The target is a CYTH domain-containing protein from Mycobacteriales, possibly a single domain of the full protein.

Target sequence: MTFERRFRLDKLPPLTFSKSVKIRQVYWRLDSSWSIRIRQEDDPGDYRHTITIKGPRSGSGRPEIRTAIFDGIAPIDRAASLEILNNLLGSGKHHSIDKTRHYYEIGAVTWEIDEFHGPHKGLLIAEVHSQDESFIESIEVPAWAAHYEVTADPVYNNENLAYEDDPTWIREK

Starting minibinder sequence: MSEEEKKKKKEEKVLKEMKEHKKVLEGLLKGEYKMNIKDVKTVYRVSLVYVSLSLFFLKVKSEEIDKVYKEMEELYEKIMKLS

This is the structural model for those sequences.
């Protein structure tokens, strides 16, 4: 089980990142409160494609069927793959997230800093996660992240963000 | 590692992932998840097409992969007959 904490940042902190990965996530909501997500990661020379089917949140968790069918598919076309899926799911608009995930290592802690692009430009979310709940609860939050914890706020859930095409609240900041 | 060993390892990984995916799809057919039949059919169609595309682009082929894919097609036919 993975535990996490998430923080909204005012600016990209002046850190030296260990790496940065371009991420695109595309969502289709189903009538039964399930959703399909494709996640594409562009870590130069290492392309990954994951399909995830997520169920509604219930009690202690959220049912999730996750399959990374094949790593290393060259994107002969990410666009072609998405077009095929859109045709299968009916004509409809893509609900997507485009972000760059920056990695920052400090001690035993890896921080993931998501810099959002496109309609969500201006949004910055730092997160940290662990399999150890006591560890995650006890970490000392750096000053650059300490201002605005959003761990429990569903507004910052990536699927909810993808379905909000013009989030004026990001720009009001 | 030889080129033959790399190819075999890739085929084994692909096969393992297909079997895990097939197991999830069998669970959908058995009603292990709360989904209406329309959504079950949608998930199955998306999954089968995505597997097919992946096999095509990765150019991975073996008798065992072909067997598992055929089994997934058989499951698809059963699911599409549900109402």
């Amino acid at each position: 089980m993975t535990f996490e904490r998430r923080f909204r940042l005012d600016k990209l902190p002046p850190l030296t990142f260990s790496k940065s990965v371009k991420i695109r996530q595309v969502y289709w909501r189903l009538d039964s409160s399930w959703s399909i997500r494709i996640r594409q990661e562009d870590d130069p020379g290492d392309y990954r494609h994951t399909i995830t089917i997520k169920g509604p949140r219930s009690g202690s968790g959220r049912p999730e069927i996750r399959t990374a069918i094949f790593d290393g598919i060259a994107p002969i076309d990410r666009a072609a793959s998405l077009e095929i899926l859109n045709n299968l799911l009916g004509s409809g608009k893509h609900h997507s997230i485009d972000k760059t995930r920056h990695y920052y290592e400090i001690g035993a802690v890896t921080w993931e800093i998501d810099e959002f692009h496109g309609p969500h430009k201006g949004l910055l979310i730092a997160e940290v996660h662990s399999q150890d709940e006591s560890f995650i609860e006890s970490i000392e939050v750096p000053a650059w992240a300490a201002h605005y914890e959003v761990t429990a706020d569903p507004v910052y859930n990536n699927e909810n963000l993808a379905y909000e095409d013009d989030p004026t609240w990001i720009r009001e900041k | 590692m030889s080129e033959e060993e790399k190819k075999k390892k890739k085929e084994e990984k692909v096969l393992k992932e297909m079997k895990e995916h097939k197991k999830v799809l069998e669970g959908l057919l058995k009603g292990e998840y709360k989904m209406n039949i329309k959504d079950v059919k949608t998930v199955y169609r998306v999954s089968l097409v995505y597997v097919s595309l992946s096999l095509f682009f990765l150019k991975v082929k073996s008798e065992e992969i072909d067997k598992v894919y055929k089994e997934m097609e058989e499951l698809y036919e059963k699911i599409m007959k549900l109402s």

All structures, and the effect of each sequence change, are inferred from computer predictions rather than measured.

Round 1 makes the changes N36H and S47M in the starting binder, the first template, and predicted stability is essentially unchanged. In the binder's loop, H36 keeps the backbone hydrogen bond to target S32 but loses the additional bond made by asparagine. On helix 2, M47 only grazes target I53 and I65, where serine had no steady contact. Neither change is kept.

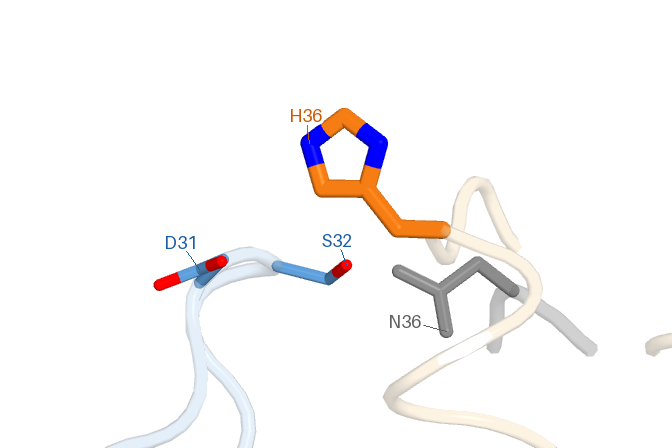
N36H is shown near target D31 and S32, with the old side chain in gray, the new one in orange and target residues in blue. In every panel, a dashed line is a polar contact in that particular model; a bond that most other predictions lack is treated as absent in the text.

Round 2 combines V46N and L53A, which are predicted to destabilize the complex. In the template, these helix 2 residues meet hydrophobic side chains, V46 against target L85 and L89, and L53 against target I84. The variant has no reliable pose, so its contacts cannot be read. A polar amide among leucines and a shortened side chain could each weaken the packing. The template stands.

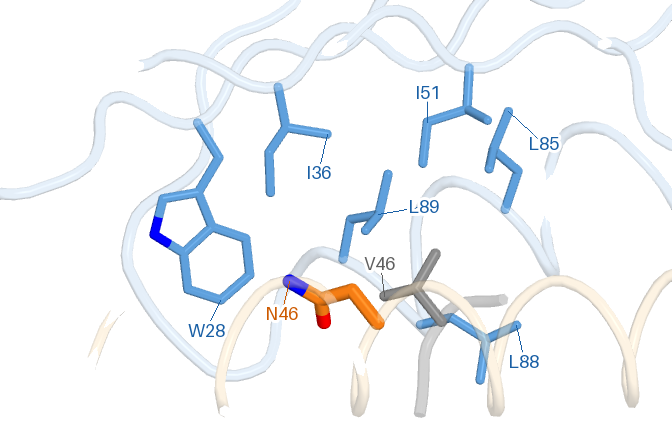
V46N is shown with target W28, I36, I51, L85, L88 and L89.

Round 3 brings E17D and M18F to helix 1, with no appreciable predicted effect. Binder E17 rests against target I69, whereas the shorter aspartate just brushes target T67 and A68. Position 18 makes no steady contact with either side chain. Both changes are dropped.

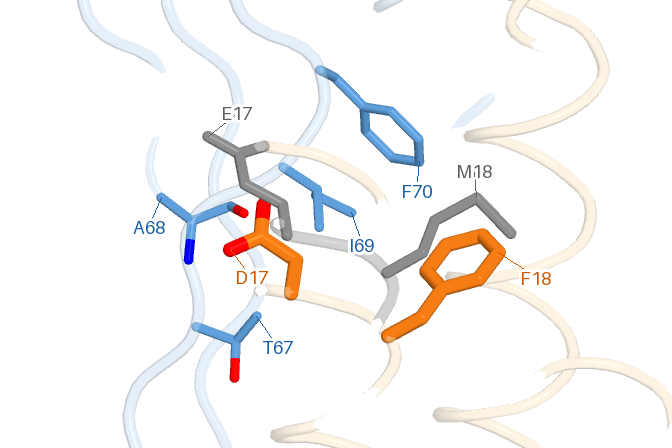
E17D and M18F are shown with target T67, A68, I69 and F70.

In round 4, V43T and L58K give a predicted loss and are discarded. Binder V43 lies against target I53, and L58 against target F70 and I73. The changes bring a hydroxyl and a charge to these nonpolar contacts. Either might be costly, but the new pose is too uncertain to show which.

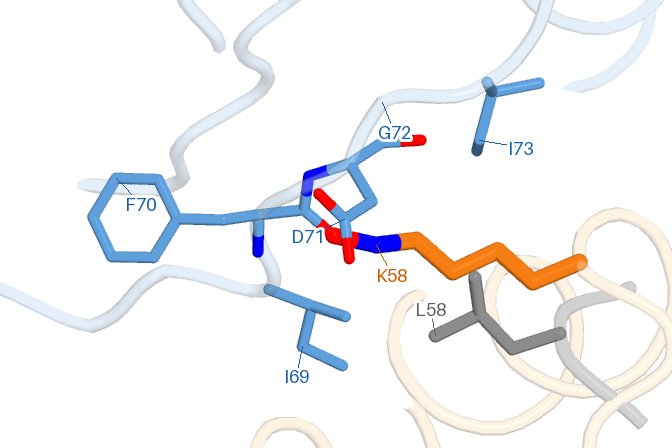
L58K is shown beside target I69, F70, D71, G72 and I73.

Round 5 tests M18I and L55M, and the prediction stays level. Neither binder position touches the target steadily before or after, which probably explains why these hydrophobic exchanges matter so little. The template is retained.

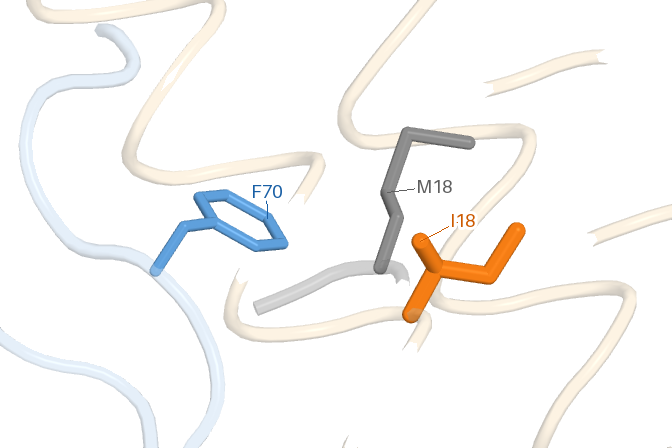
M18I is shown with target F70.

With Y33F and V46L, round 6 yields neither a predicted gain nor a loss. The binder settles into a different pose, in which F33 keeps the tyrosine's contact with target W34 and adds target I65. L46 meets target I36 in place of L85 and L89. One set of hydrophobic contacts appears to substitute for another, and the changes are not carried forward.

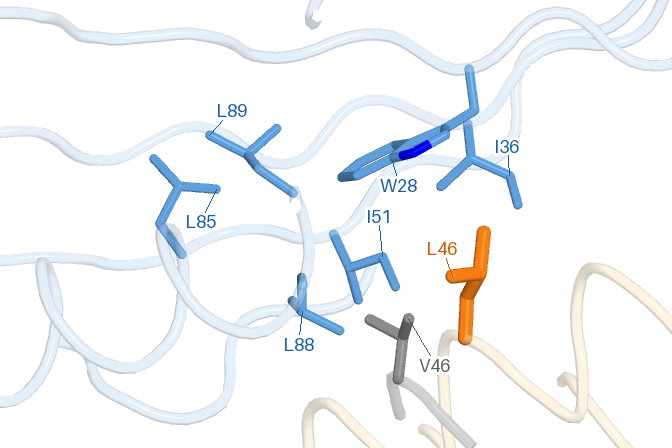
V46L is shown among target W28, I36, I51, L85, L88 and L89.

Round 7 places K34P and N36T in the binder's loop, and together they are predicted to stabilize the complex. P34 preserves the backbone hydrogen bond to target W34 and also packs against that residue. T36 gives up the asparagine's hydrogen bonds to target S32 and makes only light contact. Proline may help by stiffening the loop and offering a nonpolar ring to the tryptophan, although its effect cannot be separated from the threonine's. This design becomes the template.

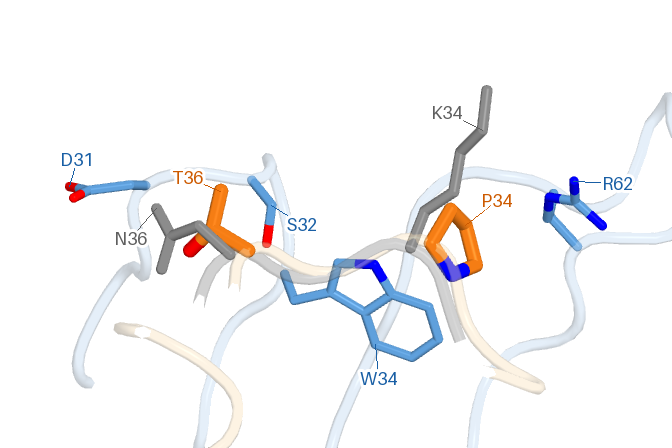
K34P and N36T are shown with target D31, S32, W34 and R62.

Round 8 introduces Y50M and I79L, producing a large predicted gain. On helix 2, Y50 had hydrogen-bonded to the backbone of target H49 and lain against target H49, T50, I51, F70 and L85. The binder now shifts, and M50 sits against target I51, I53, I65, R66 and T67. Binder K10 also gains a salt bridge to target D71.

A flexible, nonpolar methionine plausibly fits this isoleucine-rich strand surface better than a rigid aromatic ring. Position 79, on helix 3, has no steady target contact in either form, so M50 is the likelier cause, though it is not tested alone. Both changes enter the template.

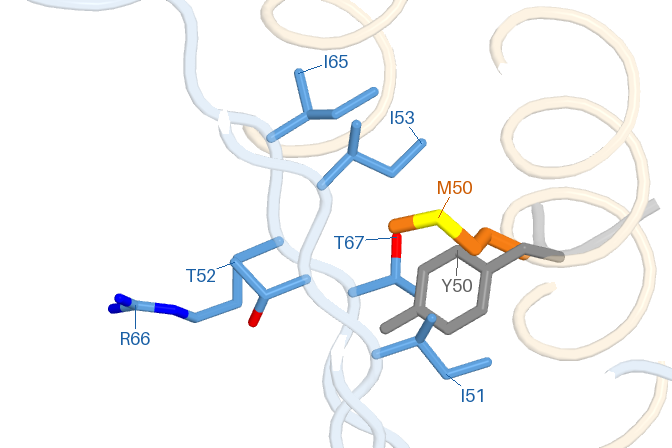
Y50M is shown with target I51, T52, I53, I65, R66 and T67, with the old binder laid onto the new pose.

In round 9, K13E and M50I are predicted to destabilize the complex severely. Binder K13 had hydrogen-bonded to the backbone of target A68 and leaned on target F70, while E13 makes no steady contact. I50 retains target I51, I53 and T67 but no longer reaches I65 or R66. The salt bridge from binder K10 to target D71 also disappears. Both the charge reversal near that aspartate and the shorter reach of isoleucine may contribute, and the pair is rejected.

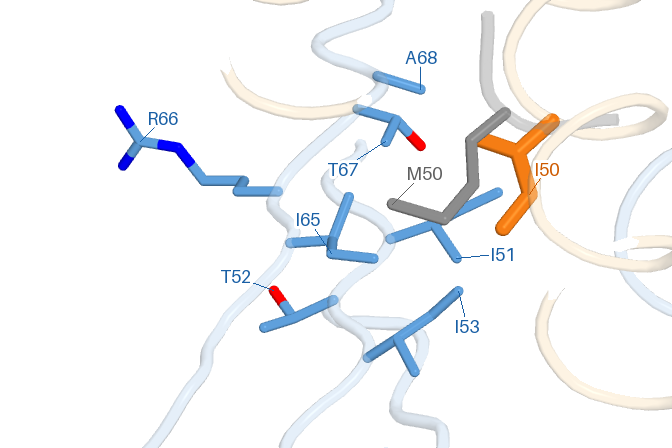
M50I is shown with target I51, T52, I53, I65, R66, T67 and A68.

Round 10 pairs K10R with L58Q, and the result is a predicted gain. R10 loses the lysine's salt bridge to target D71, so that bridge seems dispensable. Q58 trades the leucine's packing on target I69 for a hydrogen bond to the backbone of target A68. Binder S54 now bonds to that backbone too, while binder L53 gains target I69 and binder F57 gains target F70. A neutral amide can both donate and accept hydrogen bonds, which may suit this stretch of backbone better than leucine or the lysine tried earlier. The two changes are adopted together.

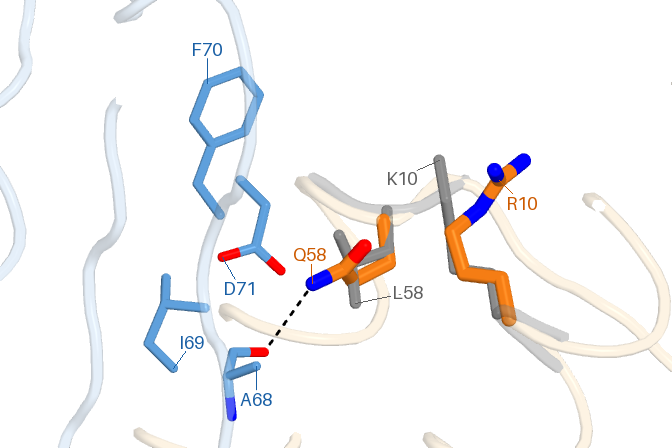
L58Q and K10R are shown with target A68, I69, F70 and D71.

Round 11 tries E17M and K38Y, which lower the predicted stability. M17 still rests on target T67 but lacks the glutamate's hydrogen bond to the backbone of target A68. Y38 loses the lysine's faint contact with target D31. The missing hydrogen bond is a plausible cause, though aspartate was tolerated at position 17 in an earlier template. Neither change is kept.

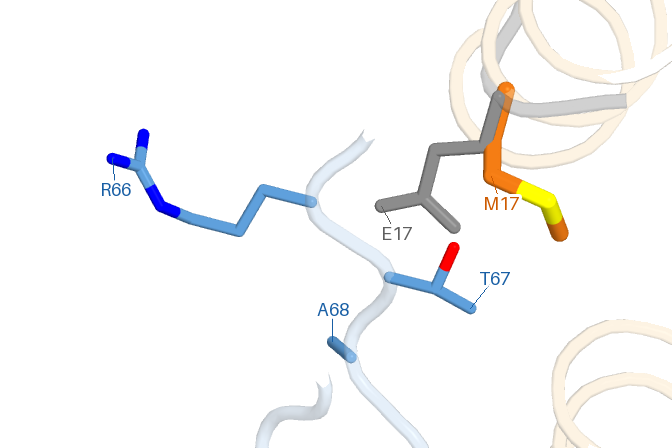
E17M is shown with target R66, T67 and A68.

For V43I and S54P in round 12, the model predicts a loss. I43 keeps the valine's contacts with target W34 and I53 and adds target L30. P54 touches target T67 but loses the serine's hydrogen bond to the A68 backbone. Binder Q58 loses its bond there as well, and binder F57 leaves target I69 and F70. Proline may distort helix 2, outweighing any extra packing at position 43. The template stands.

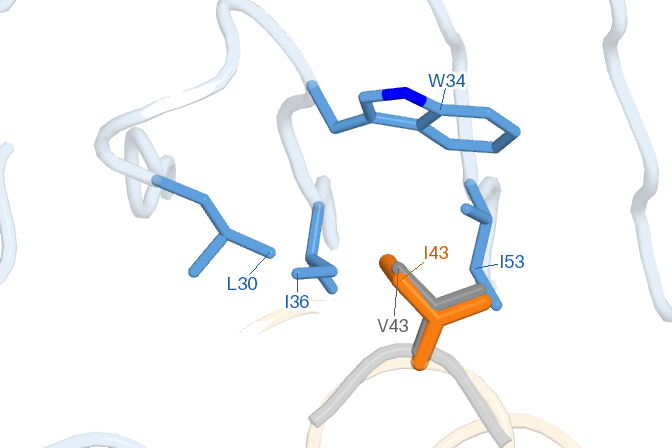
V43I is shown with target L30, W34, I36 and I53.

Round 13 puts R45W and S47F on helix 2, at a large predicted cost in stability. W45 contacts target L88, as arginine did. Whereas S47 hardly touches target I53, F47 presses on target I51, I53 and T67, and binder V24 loses target W34. The new contacts alone do not explain the loss, but the phenyl ring may crowd a surface already occupied by binder M50. Both changes are set aside.

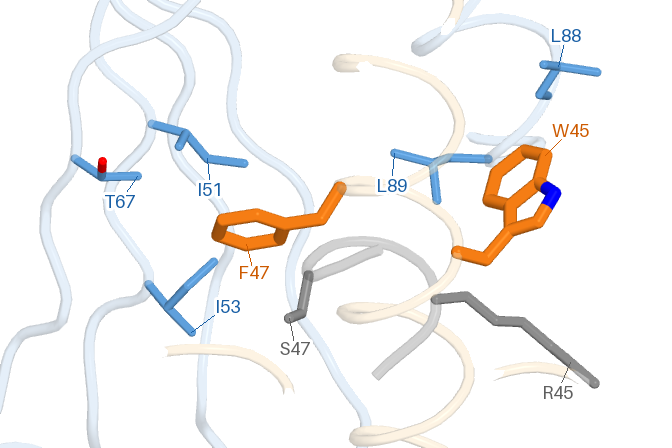
R45W and S47F are shown with target I51, I53, T67, L88 and L89.

Round 14 makes V24G and F57L, and the complex is predicted to be strongly destabilized. Binder V24 had covered target W34 and I65, but glycine scarcely reaches I65. Binder F57 had lain against target I69, F70 and P75, while leucine meets target D77 instead. Hydrophobic packing thus shrinks at separate sites, and glycine may also loosen helix 1. The variant is discarded.

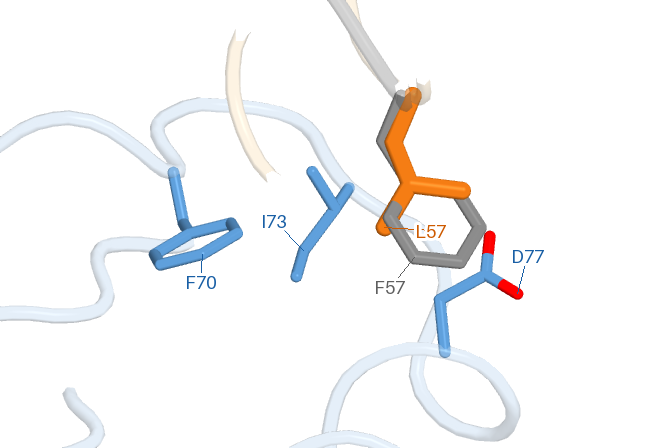
F57L is shown with target F70, I73 and D77, with the old binder laid onto the new pose.

In round 15, R45Y and S47Y lead to a large predicted loss. Y45 keeps the contact with target L88, and Y47 packs against target I51, I53 and T67, hydrogen-bonding to the threonine. The pose shifts, however, and binder E17 loses target T67 and A68. Since methionine was tolerated at position 47 in the starting design, the problem may be rigid bulk. The aromatic residue at position 45 could share the blame here and in round 13. The template remains in place.

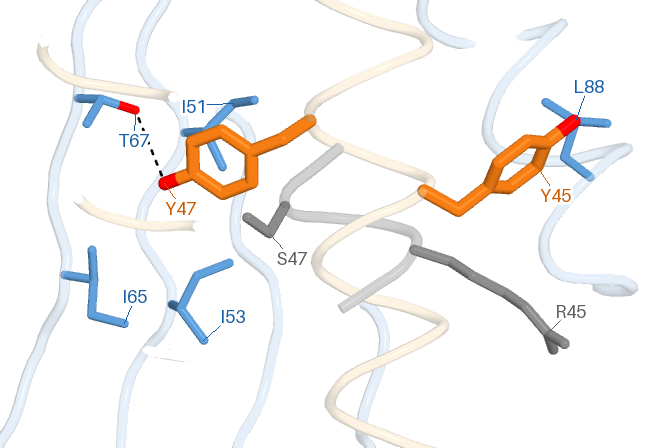
S47Y and R45Y are shown with target I51, I53, I65, T67 and L88.

The best design is the template from round 10, carrying K10R, K34P, N36T, Y50M, L58Q and I79L. Its interface is modelled with confidence, and it is predicted to form a much more stable complex than the starting binder.

Final sequence: MSEEEKKKKREEKVLKEMKEHKKVLEGLLKGEYPMTIKDVKTVYRVSLVMVSLSLFFQKVKSEEIDKVYKEMEELYEKLMKLS

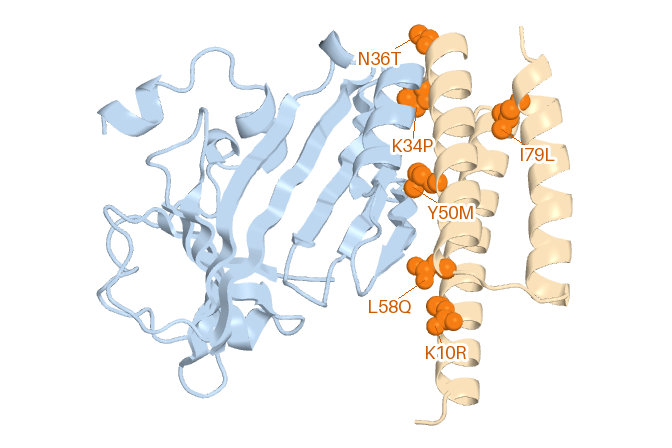
The final complex is shown with the target in pale blue, the binder in pale orange and the side chains that differ from the start as orange spheres.

For this target, the predictions favor a hydrophobic face on binder helix 2. It centers on a flexible methionine at position 50, against target I51, I53 and I65, flanked by aliphatic residues at 43, 46 and 53. An aromatic F57 covers target I69, F70 and P75. Binder V24 and Y33 pack around target W34, beside a loop that fares well with P34 and T36.

Polar side chains are favored where they meet the target's backbone: binder E17, S54 and Q58 at target A68, and binder D39 at target D31 and S32. Binder positions 18 and 55 appear to matter little.

Because changes came in pairs, the cautions are inferences. The predictions argue against aromatic residues at 45 and 47 together, proline within helix 2, polar residues at 43 and 46, an acid at 13, and smaller side chains at 24, 53 and 57.